# Design review: a minibinder for an Acidimicrobiales DUF86 protein

The starting design was a 90-residue minibinder that met its target, a DUF86 domain-containing protein from Acidimicrobiales, through two helices and the loop between them. Nothing was measured: all structures and outcomes here were computed.

Target sequence: MSPKPAPKTAEVLAEMLDHVHYEVQQLLLFAARGNVHDAEQLVRNSLLEAGLVHIRCVIEFLGERKGDRLSARDYVPSWGWRPDRQLLSMNQLDGRLAHLGLIRTQPGHRWDVWLDAQLPRVLAVFGAWLIELEGRSPALYRDFAAPRAGRLQITSRDLVGTFG

Starting design: MSSAEERRRASPLLNLIREPGLPPSHAVEILRRAMGLSDEEAEILREIMEAYYSIPDEEKREEVLRELVDALVRGDLEALREILEEARRM

Modelled complex:
Amino acid sequence: MSPKPAPKTAEVLAEMLDHVHYEVQQLLLFAARGNVHDAEQLVRNSLLEAGLVHIRCVIEFLGERKGDRLSARDYVPSWGWRPDRQLLSMNQLDGRLAHLGLIRTQPGHRWDVWLDAQLPRVLAVFGAWLIELEGRSPALYRDFAAPRAGRLQITSRDLVGTFG
Amino acid sequence: MSSAEERRRASPLLNLIREPGLPPSHAVEILRRAMGLSDEEAEILREIMEAYYSIPDEEKREEVLRELVDALVRGDLEALREILEEARRM
């Protein structure tokens, strides 16, 4: 048996695209929940922590390839977006997620403010990626953008119009 | 023709010009397809983006972007050339 990982086939890429859709849906749901100051503190903290996890997943998908992880570049090999310094505080975010109880107590750093600032930007970049996906693999884009039972419909036009 | 209306709907994509992680040539190809730019419009846009990234003053960069949006929606090549000349002087 070969120790090398199996290459990503067209069928695997199509199947895994549903997981990408889920991650972006979670960011959209977070953005749509907006100001939840009426919710209990536990609920507000849980929403923030979930948002940070999901935005990290989407940033990692869109950014530089890491090992054999699923990447935007698996679908669009010419994709060249790289996170900048503001997003590269992900090293700091990784440490903060490991110490979730400390996120809200650190002086001078508001992860809710950071997330609000970066979320539209990440969603706009994902919208740009979807435009590239449509040009390169129209059938995959149509599957991604099609209505899904129990899920949000996500299109490049909606992301561009909302977050661009 | 309604190409200005179609361009207006796609014009939020011009905010991608602000994204420093996206190479200018990549952004231009996205915008070319999304807005239906002519070859001349795309060439001027690419030059504007190169100049834009060199402007140190954020307020001036935002002014360039605003003017660029308006000019591309109208398809106004003369306005685009004026924007390019201004951006190069900034």

On the binder's first helix, Pro12 and Asn15 met target Gly164, Leu13 lay against Ile131 and Val160, Leu16 touched Ala124, and Arg9 sat near Arg157. Binder loop residues Glu19 to Leu22 ran along the target's Trp81 loop. On the second helix, His26, Ile30 and Arg33 gathered around target Glu132. Each round edited the best design so far, called the parent sequence.

## Round 1

After the edits glutamate 19 to aspartate, proline 23 to tryptophan and arginine 33 to histidine, predicted affinity was lower, with no reliable pose. Glu19 had hydrogen-bonded to target Trp81 and paired with Arg121, Pro23 had grazed Gly80, and Arg33 had formed a salt bridge with Glu132. Shorter side chains may have broken the charge pairs, though no edit was isolated. The parent sequence stayed.

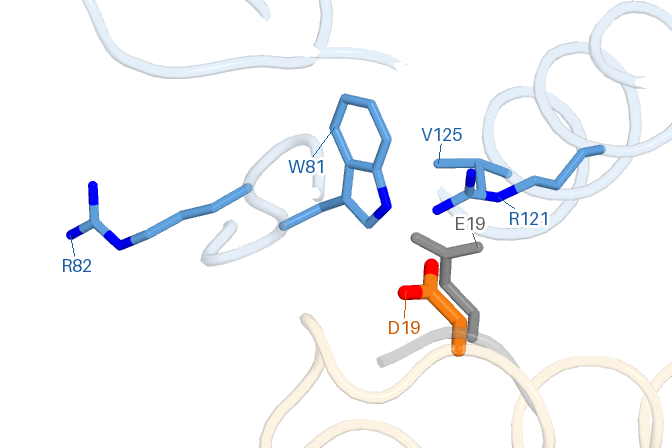
Glutamate 19 to aspartate, overlaid on the parent pose, with the old side chain gray, the new one orange and target Trp81, Arg82, Arg121 and Val125 blue. The close-ups each come from a single predicted structure, whose polar contacts are dashed; the description keeps to bonds found in a majority of the models.

## Round 2

The histidine 26 to asparagine variant, set against the parent sequence, was a far stronger predicted binder. His26 had simply rested against target Trp79 and Glu132. Asn26 kept the Trp79 contact and hydrogen-bonded to Glu132 and the backbone of Ser78 and Gly80, while binder Pro23 settled against Gly80. A compact amide can both donate and accept hydrogen bonds, which probably let it bridge the target's loop and helix. This variant became the parent sequence.

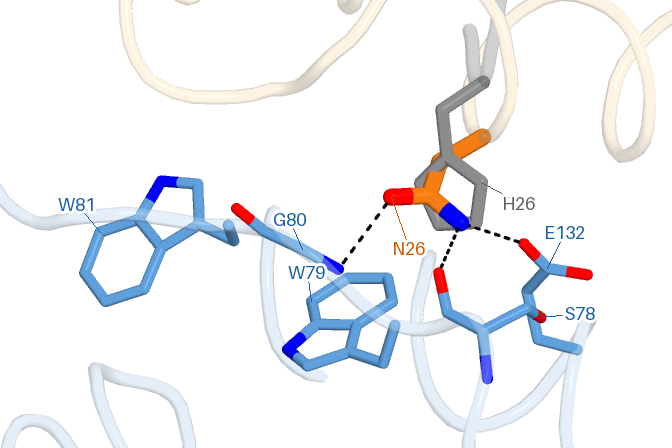
Histidine 26 to asparagine, beside target Ser78, Trp79, Gly80 and Glu132.

## Round 3

For predicted binding, asparagine 15 to serine was neutral. Serine still touched target Gly164 but lacked asparagine's hydrogen bond to its backbone, and binder Leu16 lost contact with Ala124. That bond, at the very end of the target chain, apparently contributed little. The edit was not kept.

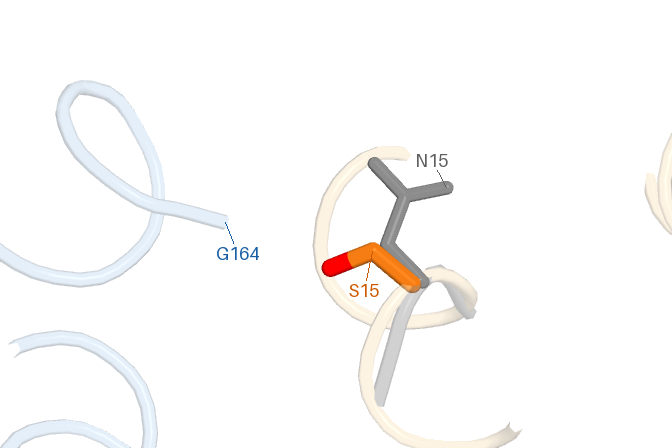
Asparagine 15 to serine, beside target Gly164.

## Round 4

After leucine 13 to isoleucine, leucine 22 to isoleucine and asparagine 26 to tryptophan, modelled affinity was much lower, and the binder could not be placed with confidence. Leu13 had lain against target Ile131 and Val160, and Leu22 against Trp79 and Trp81. Isoleucine branches closer to the backbone and may have fitted differently, while tryptophan could hardly reproduce Asn26's hydrogen bonds. All three were dropped.

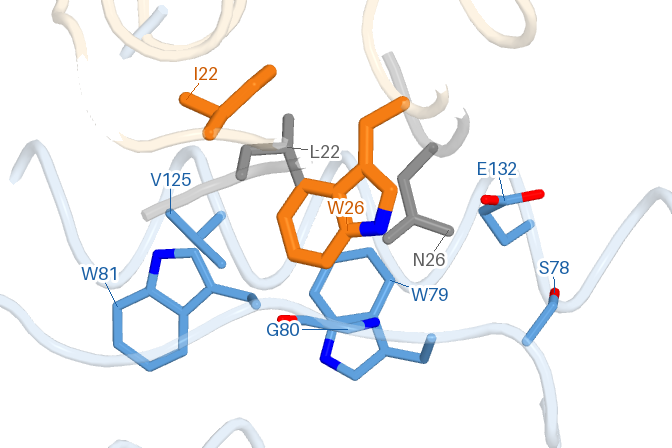
Asparagine 26 to tryptophan and leucine 22 to isoleucine, overlaid on the parent pose near target Trp79, Trp81 and Glu132.

## Round 5

The variant with proline 23 to threonine, asparagine 26 to tyrosine and glutamate 29 to tyrosine was a much weaker predicted binder than the parent sequence. Its position was uncertain. Pro23 had rested on target Gly80, and Glu29 had only brushed Glu132. Losing the Asn26 amide or proline's restraint on the loop could each have contributed. None was kept.

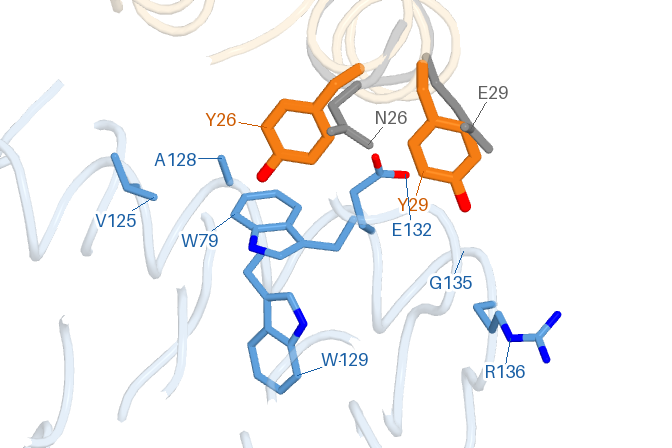
Asparagine 26 to tyrosine and glutamate 29 to tyrosine, overlaid on the parent pose near target Trp79, Trp129 and Glu132.

## Round 6

For predicted binding, leucine 13 to valine, glycine 21 to alanine and arginine 33 to alanine were together strongly detrimental, leaving no dependable complex. Valine offered less surface to target Ile131 and Val160, and Ala33 could not pair with Glu132. Gly21 had made a backbone hydrogen bond with Arg82, possibly in a conformation that alanine disfavors. The parent sequence stood.

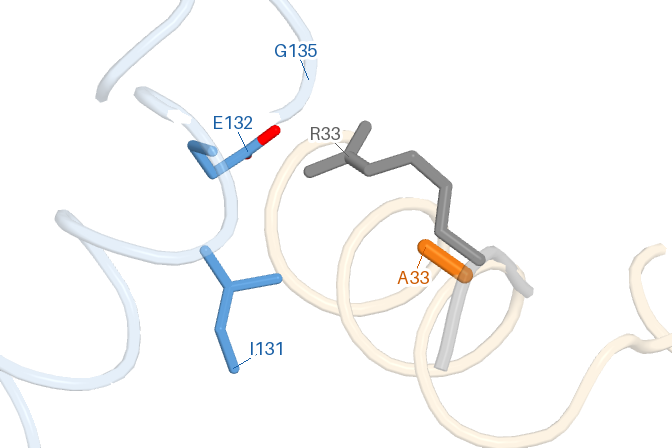
Arginine 33 to alanine, overlaid on the parent pose near target Ile131, Glu132 and Gly135.

## Round 7

After leucine 16 to phenylalanine and proline 20 to asparagine, computed affinity was much lower, and the docking became unreliable. Leu16 had covered target Ala124 and Ala128, while Pro20 had just skimmed Asp84 and Arg121. The ring may have been too large for that patch, or the loop may have needed proline's stiffness. Neither edit was kept.

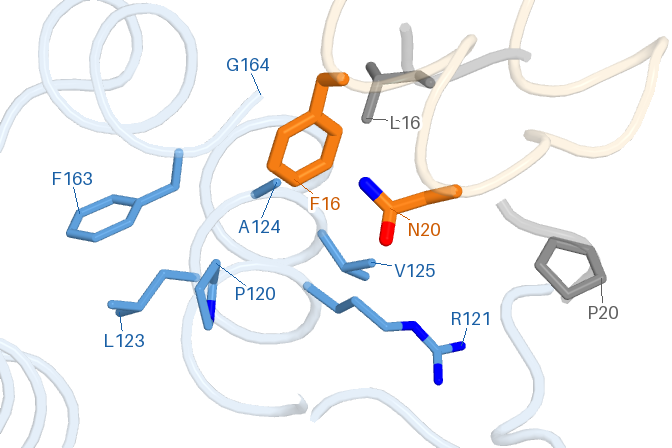
Leucine 16 to phenylalanine and proline 20 to asparagine, overlaid on the parent pose near target Arg121, Ala124 and Val125.

## Round 8

The variant with methionine 1 to phenylalanine, proline 12 to serine and glutamate 29 to serine was a stronger predicted binder than the parent sequence. Position 1 made no lasting contact either way. Where Pro12 had grazed target Gly164, Ser12 sat against both Val160 and Gly164. Ser29 hydrogen-bonded to Glu132, replacing an acid that had faced a like charge, although binder Asn15 lost its bond to Gly164. Closer fit and less repulsion were both plausible causes, and all three edits were carried forward.

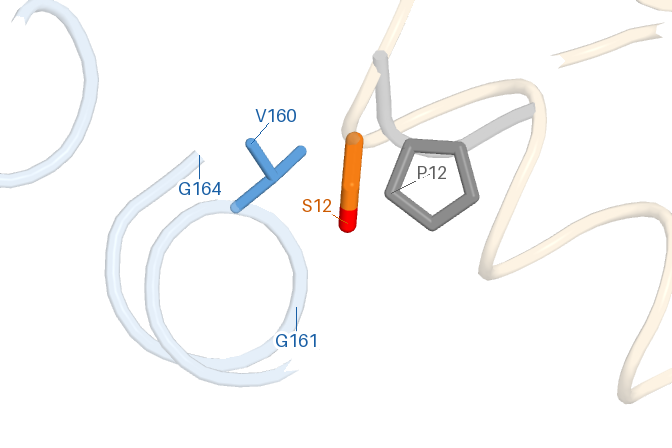
Proline 12 to serine, beside target Val160, Gly161 and Gly164.

## Round 9

For predicted binding, leucine 22 to alanine was strongly detrimental, and no trustworthy pose remained. Leu22 had nestled against target Trp79 and Trp81. A lone methyl group probably could not cover those rings, which pointed to this hydrophobic contact as an anchor. Leucine stayed.

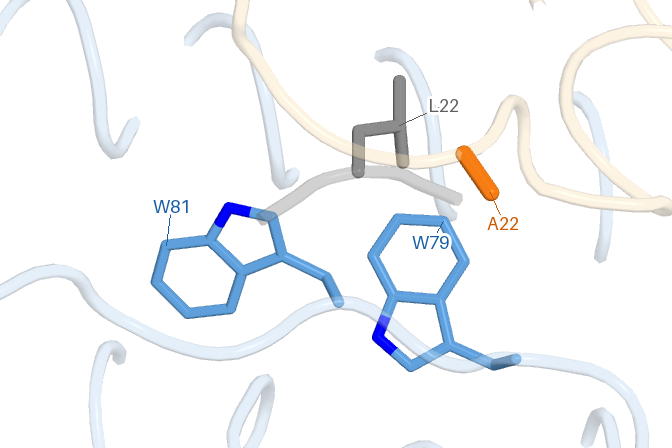
Leucine 22 to alanine, overlaid on the parent pose near target Trp79 and Trp81.

## Round 10

After arginine 9 to tyrosine and asparagine 15 to serine, predicted affinity was higher. Arg9 had placed a positive charge near target Arg157, whereas Tyr9 lay against Arg157, Val160 and Gly161. Ser15 retained only a faint contact with Gly164. Since that edit had been neutral in round 3, on an earlier parent sequence, the likelier cause was the exchange of repulsion for aromatic packing. Both edits were kept.

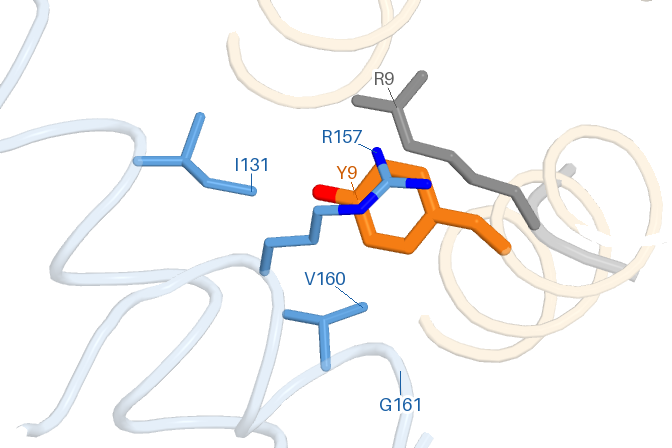
Arginine 9 to tyrosine, beside target Arg157, Val160 and Gly161.

## Round 11

The variant with leucine 16 to arginine, asparagine 26 to leucine and isoleucine 30 to tyrosine was a far weaker predicted binder than the parent sequence, without a credible pose. Leu16 and Ile30 had both contacted target Ala128, with Ile30 also reaching Ile131 and Glu132. The edits brought charge and bulk to this largely nonpolar patch and removed Asn26's hydrogen-bonding amide, any of which could have mattered. All were discarded.

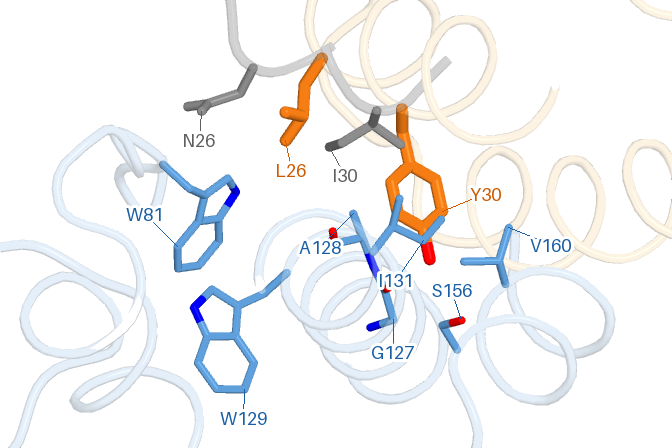
Asparagine 26 to leucine and isoleucine 30 to tyrosine, overlaid on the parent pose near target Trp81, Ala128 and Ile131.

## Round 12

For modelled binding, tyrosine 9 to histidine with glutamate 19 to glutamine was strongly detrimental, and the binder's placement became doubtful. Histidine offered a smaller ring to target Arg157, Val160 and Gly161. Glutamine kept Glu19's length but lacked the charge for its salt bridge with Arg121. Neither edit was isolated, and neither was kept.

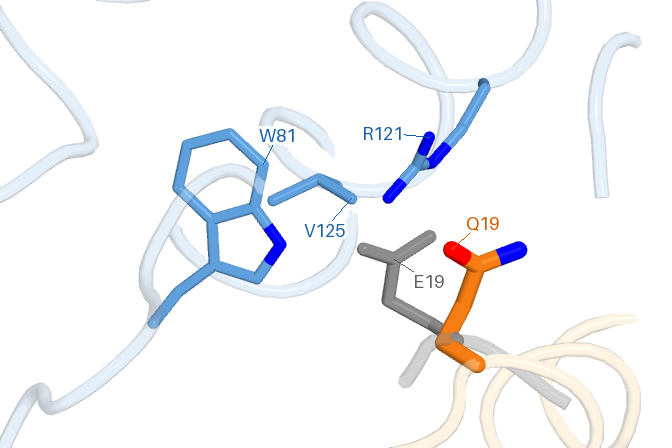
Glutamate 19 to glutamine, overlaid on the parent pose near target Trp81, Arg121 and Val125.

## Round 13

After arginine 33 to tyrosine, predicted affinity was much lower, with no convincing complex. In this parent sequence Arg33 lay along target Ile131 and Gly135 and no longer paired with Glu132, so a broken salt bridge was not an evident cause. Its flexible length, or its positive charge near Glu132 and Glu134, may have suited the site. Arginine stayed.

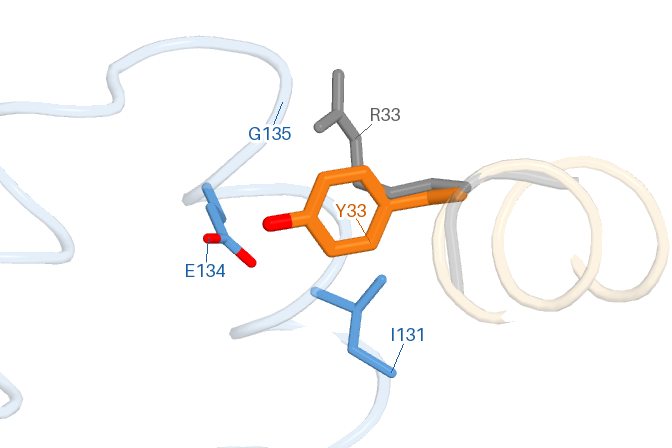
Arginine 33 to tyrosine, overlaid on the parent pose near target Ile131, Glu134 and Gly135.

## Round 14

The phenylalanine 1 to leucine variant, set against the parent sequence, was an equivalent predicted binder. Phe1 had only glanced off target Arg157, and Leu1 made no steady contact, suggesting that the ring added little. The parent sequence was unchanged.

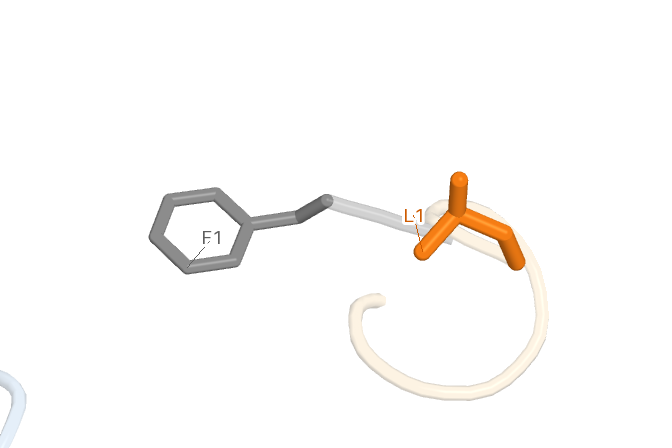
Phenylalanine 1 to leucine, with the old binder overlaid on the new pose and no target residue close enough to draw.

## Round 15

For predicted binding, asparagine 26 to tryptophan was strongly detrimental, and the pose could no longer be trusted. Made alone, it showed that this edit from round 4 was enough to upset the modelled complex. The bulky indole presumably crowded the site and lost asparagine's links to target Ser78, Gly80 and Glu132. Asparagine was retained.

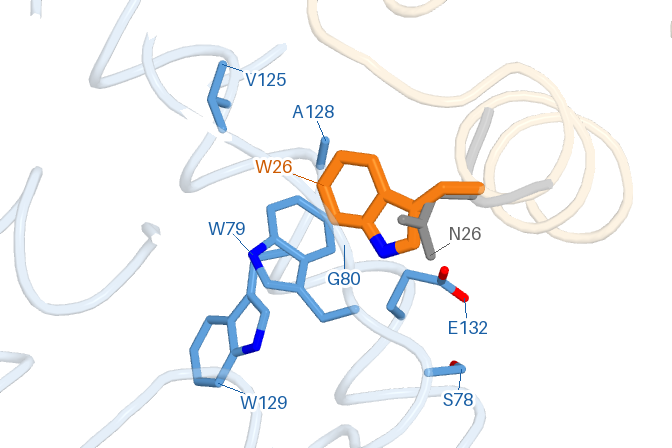
Asparagine 26 to tryptophan, overlaid on the parent pose near target Ser78, Trp79, Gly80 and Glu132.

## Round 16

After leucine 22 to phenylalanine and proline 23 to aspartate, computed affinity was much lower, and the docking was uncertain. Phenylalanine stayed hydrophobic but may have fitted target Trp79 and Trp81 poorly. Aspartate put a charge where Pro23 had met Gly80 and may have loosened the binder loop. Both were dropped.

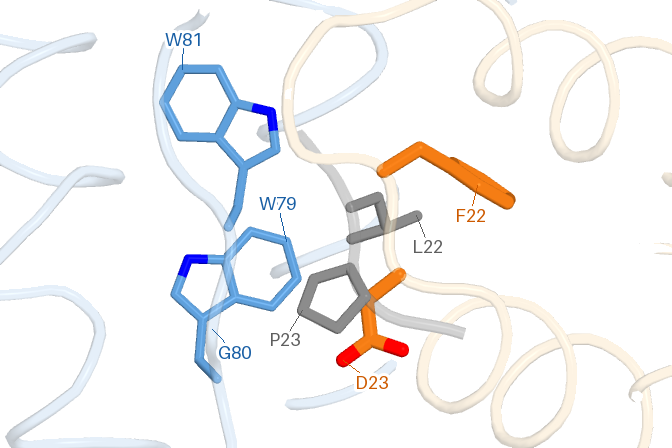
Leucine 22 to phenylalanine and proline 23 to aspartate, overlaid on the parent pose near target Trp79, Gly80 and Trp81.

## Round 17

The variant with proline 20 to isoleucine, glycine 21 to aspartate and leucine 22 to phenylalanine was a far weaker predicted binder than the parent sequence, with no well-defined pose. The original residues had contacted target Asp84, the Arg82 backbone, and Trp79 and Trp81, respectively. Replacing proline and glycine together may have reshaped the loop, although phenylalanine could also have contributed. None was kept.

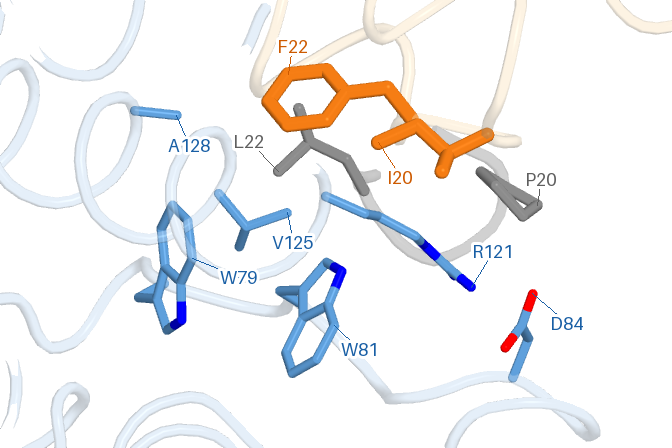
Leucine 22 to phenylalanine and proline 20 to isoleucine, overlaid on the parent pose near target Trp79, Trp81 and Asp84.

## The final design and what the target wants

The best design came from round 10 and differed from the start at Phe1, Tyr9, Ser12, Ser15, Asn26 and Ser29. Its interface was modelled with confidence, and its predicted binding was far stronger than the starting design's.

Final design: FSSAEERRYASSLLSLIREPGLPPSNAVSILRRAMGLSDEEAEILREIMEAYYSIPDEEKREEVLRELVDALVRGDLEALREILEEARRM

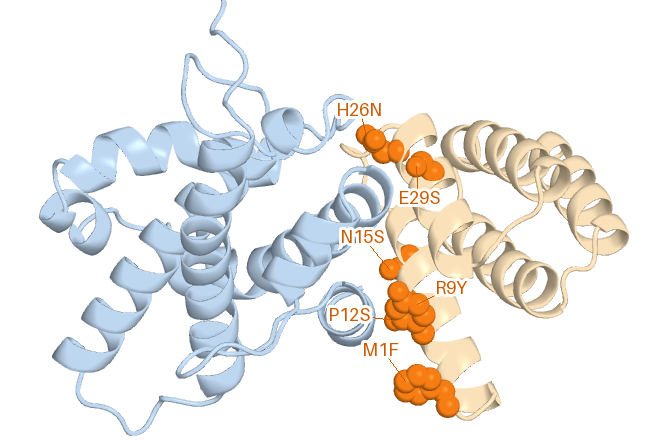
The final complex, with the target pale blue, the binder pale orange and the side chains that differ from the start as orange spheres.

The predictions most clearly favored three binder residues, each tested by a single edit. Position 26 wanted asparagine's small amide between the target's Ser78 to Gly80 backbone and Glu132. Position 22 wanted leucine against Trp79 and Trp81, and position 33 preferred arginine to tyrosine along Ile131 and Gly135.

On the weaker evidence of combined edits, the predictions favored tyrosine at binder position 9 against target Arg157, serines at 12 and 29, and glutamate at 19 facing Arg121 and Trp81. They also supported keeping aliphatic Leu13, Leu16 and Ile30 on the Ala128, Ile131 and Val160 surface, and preserving Pro20, Gly21 and Pro23 in the binder loop. Positions 1 and 15 tolerated the changes tried. The features to avoid appeared to be bulky or nonpolar residues at 26, a truncated side chain at 22, a remodelled loop, and like charges facing target Arg157 or Glu132.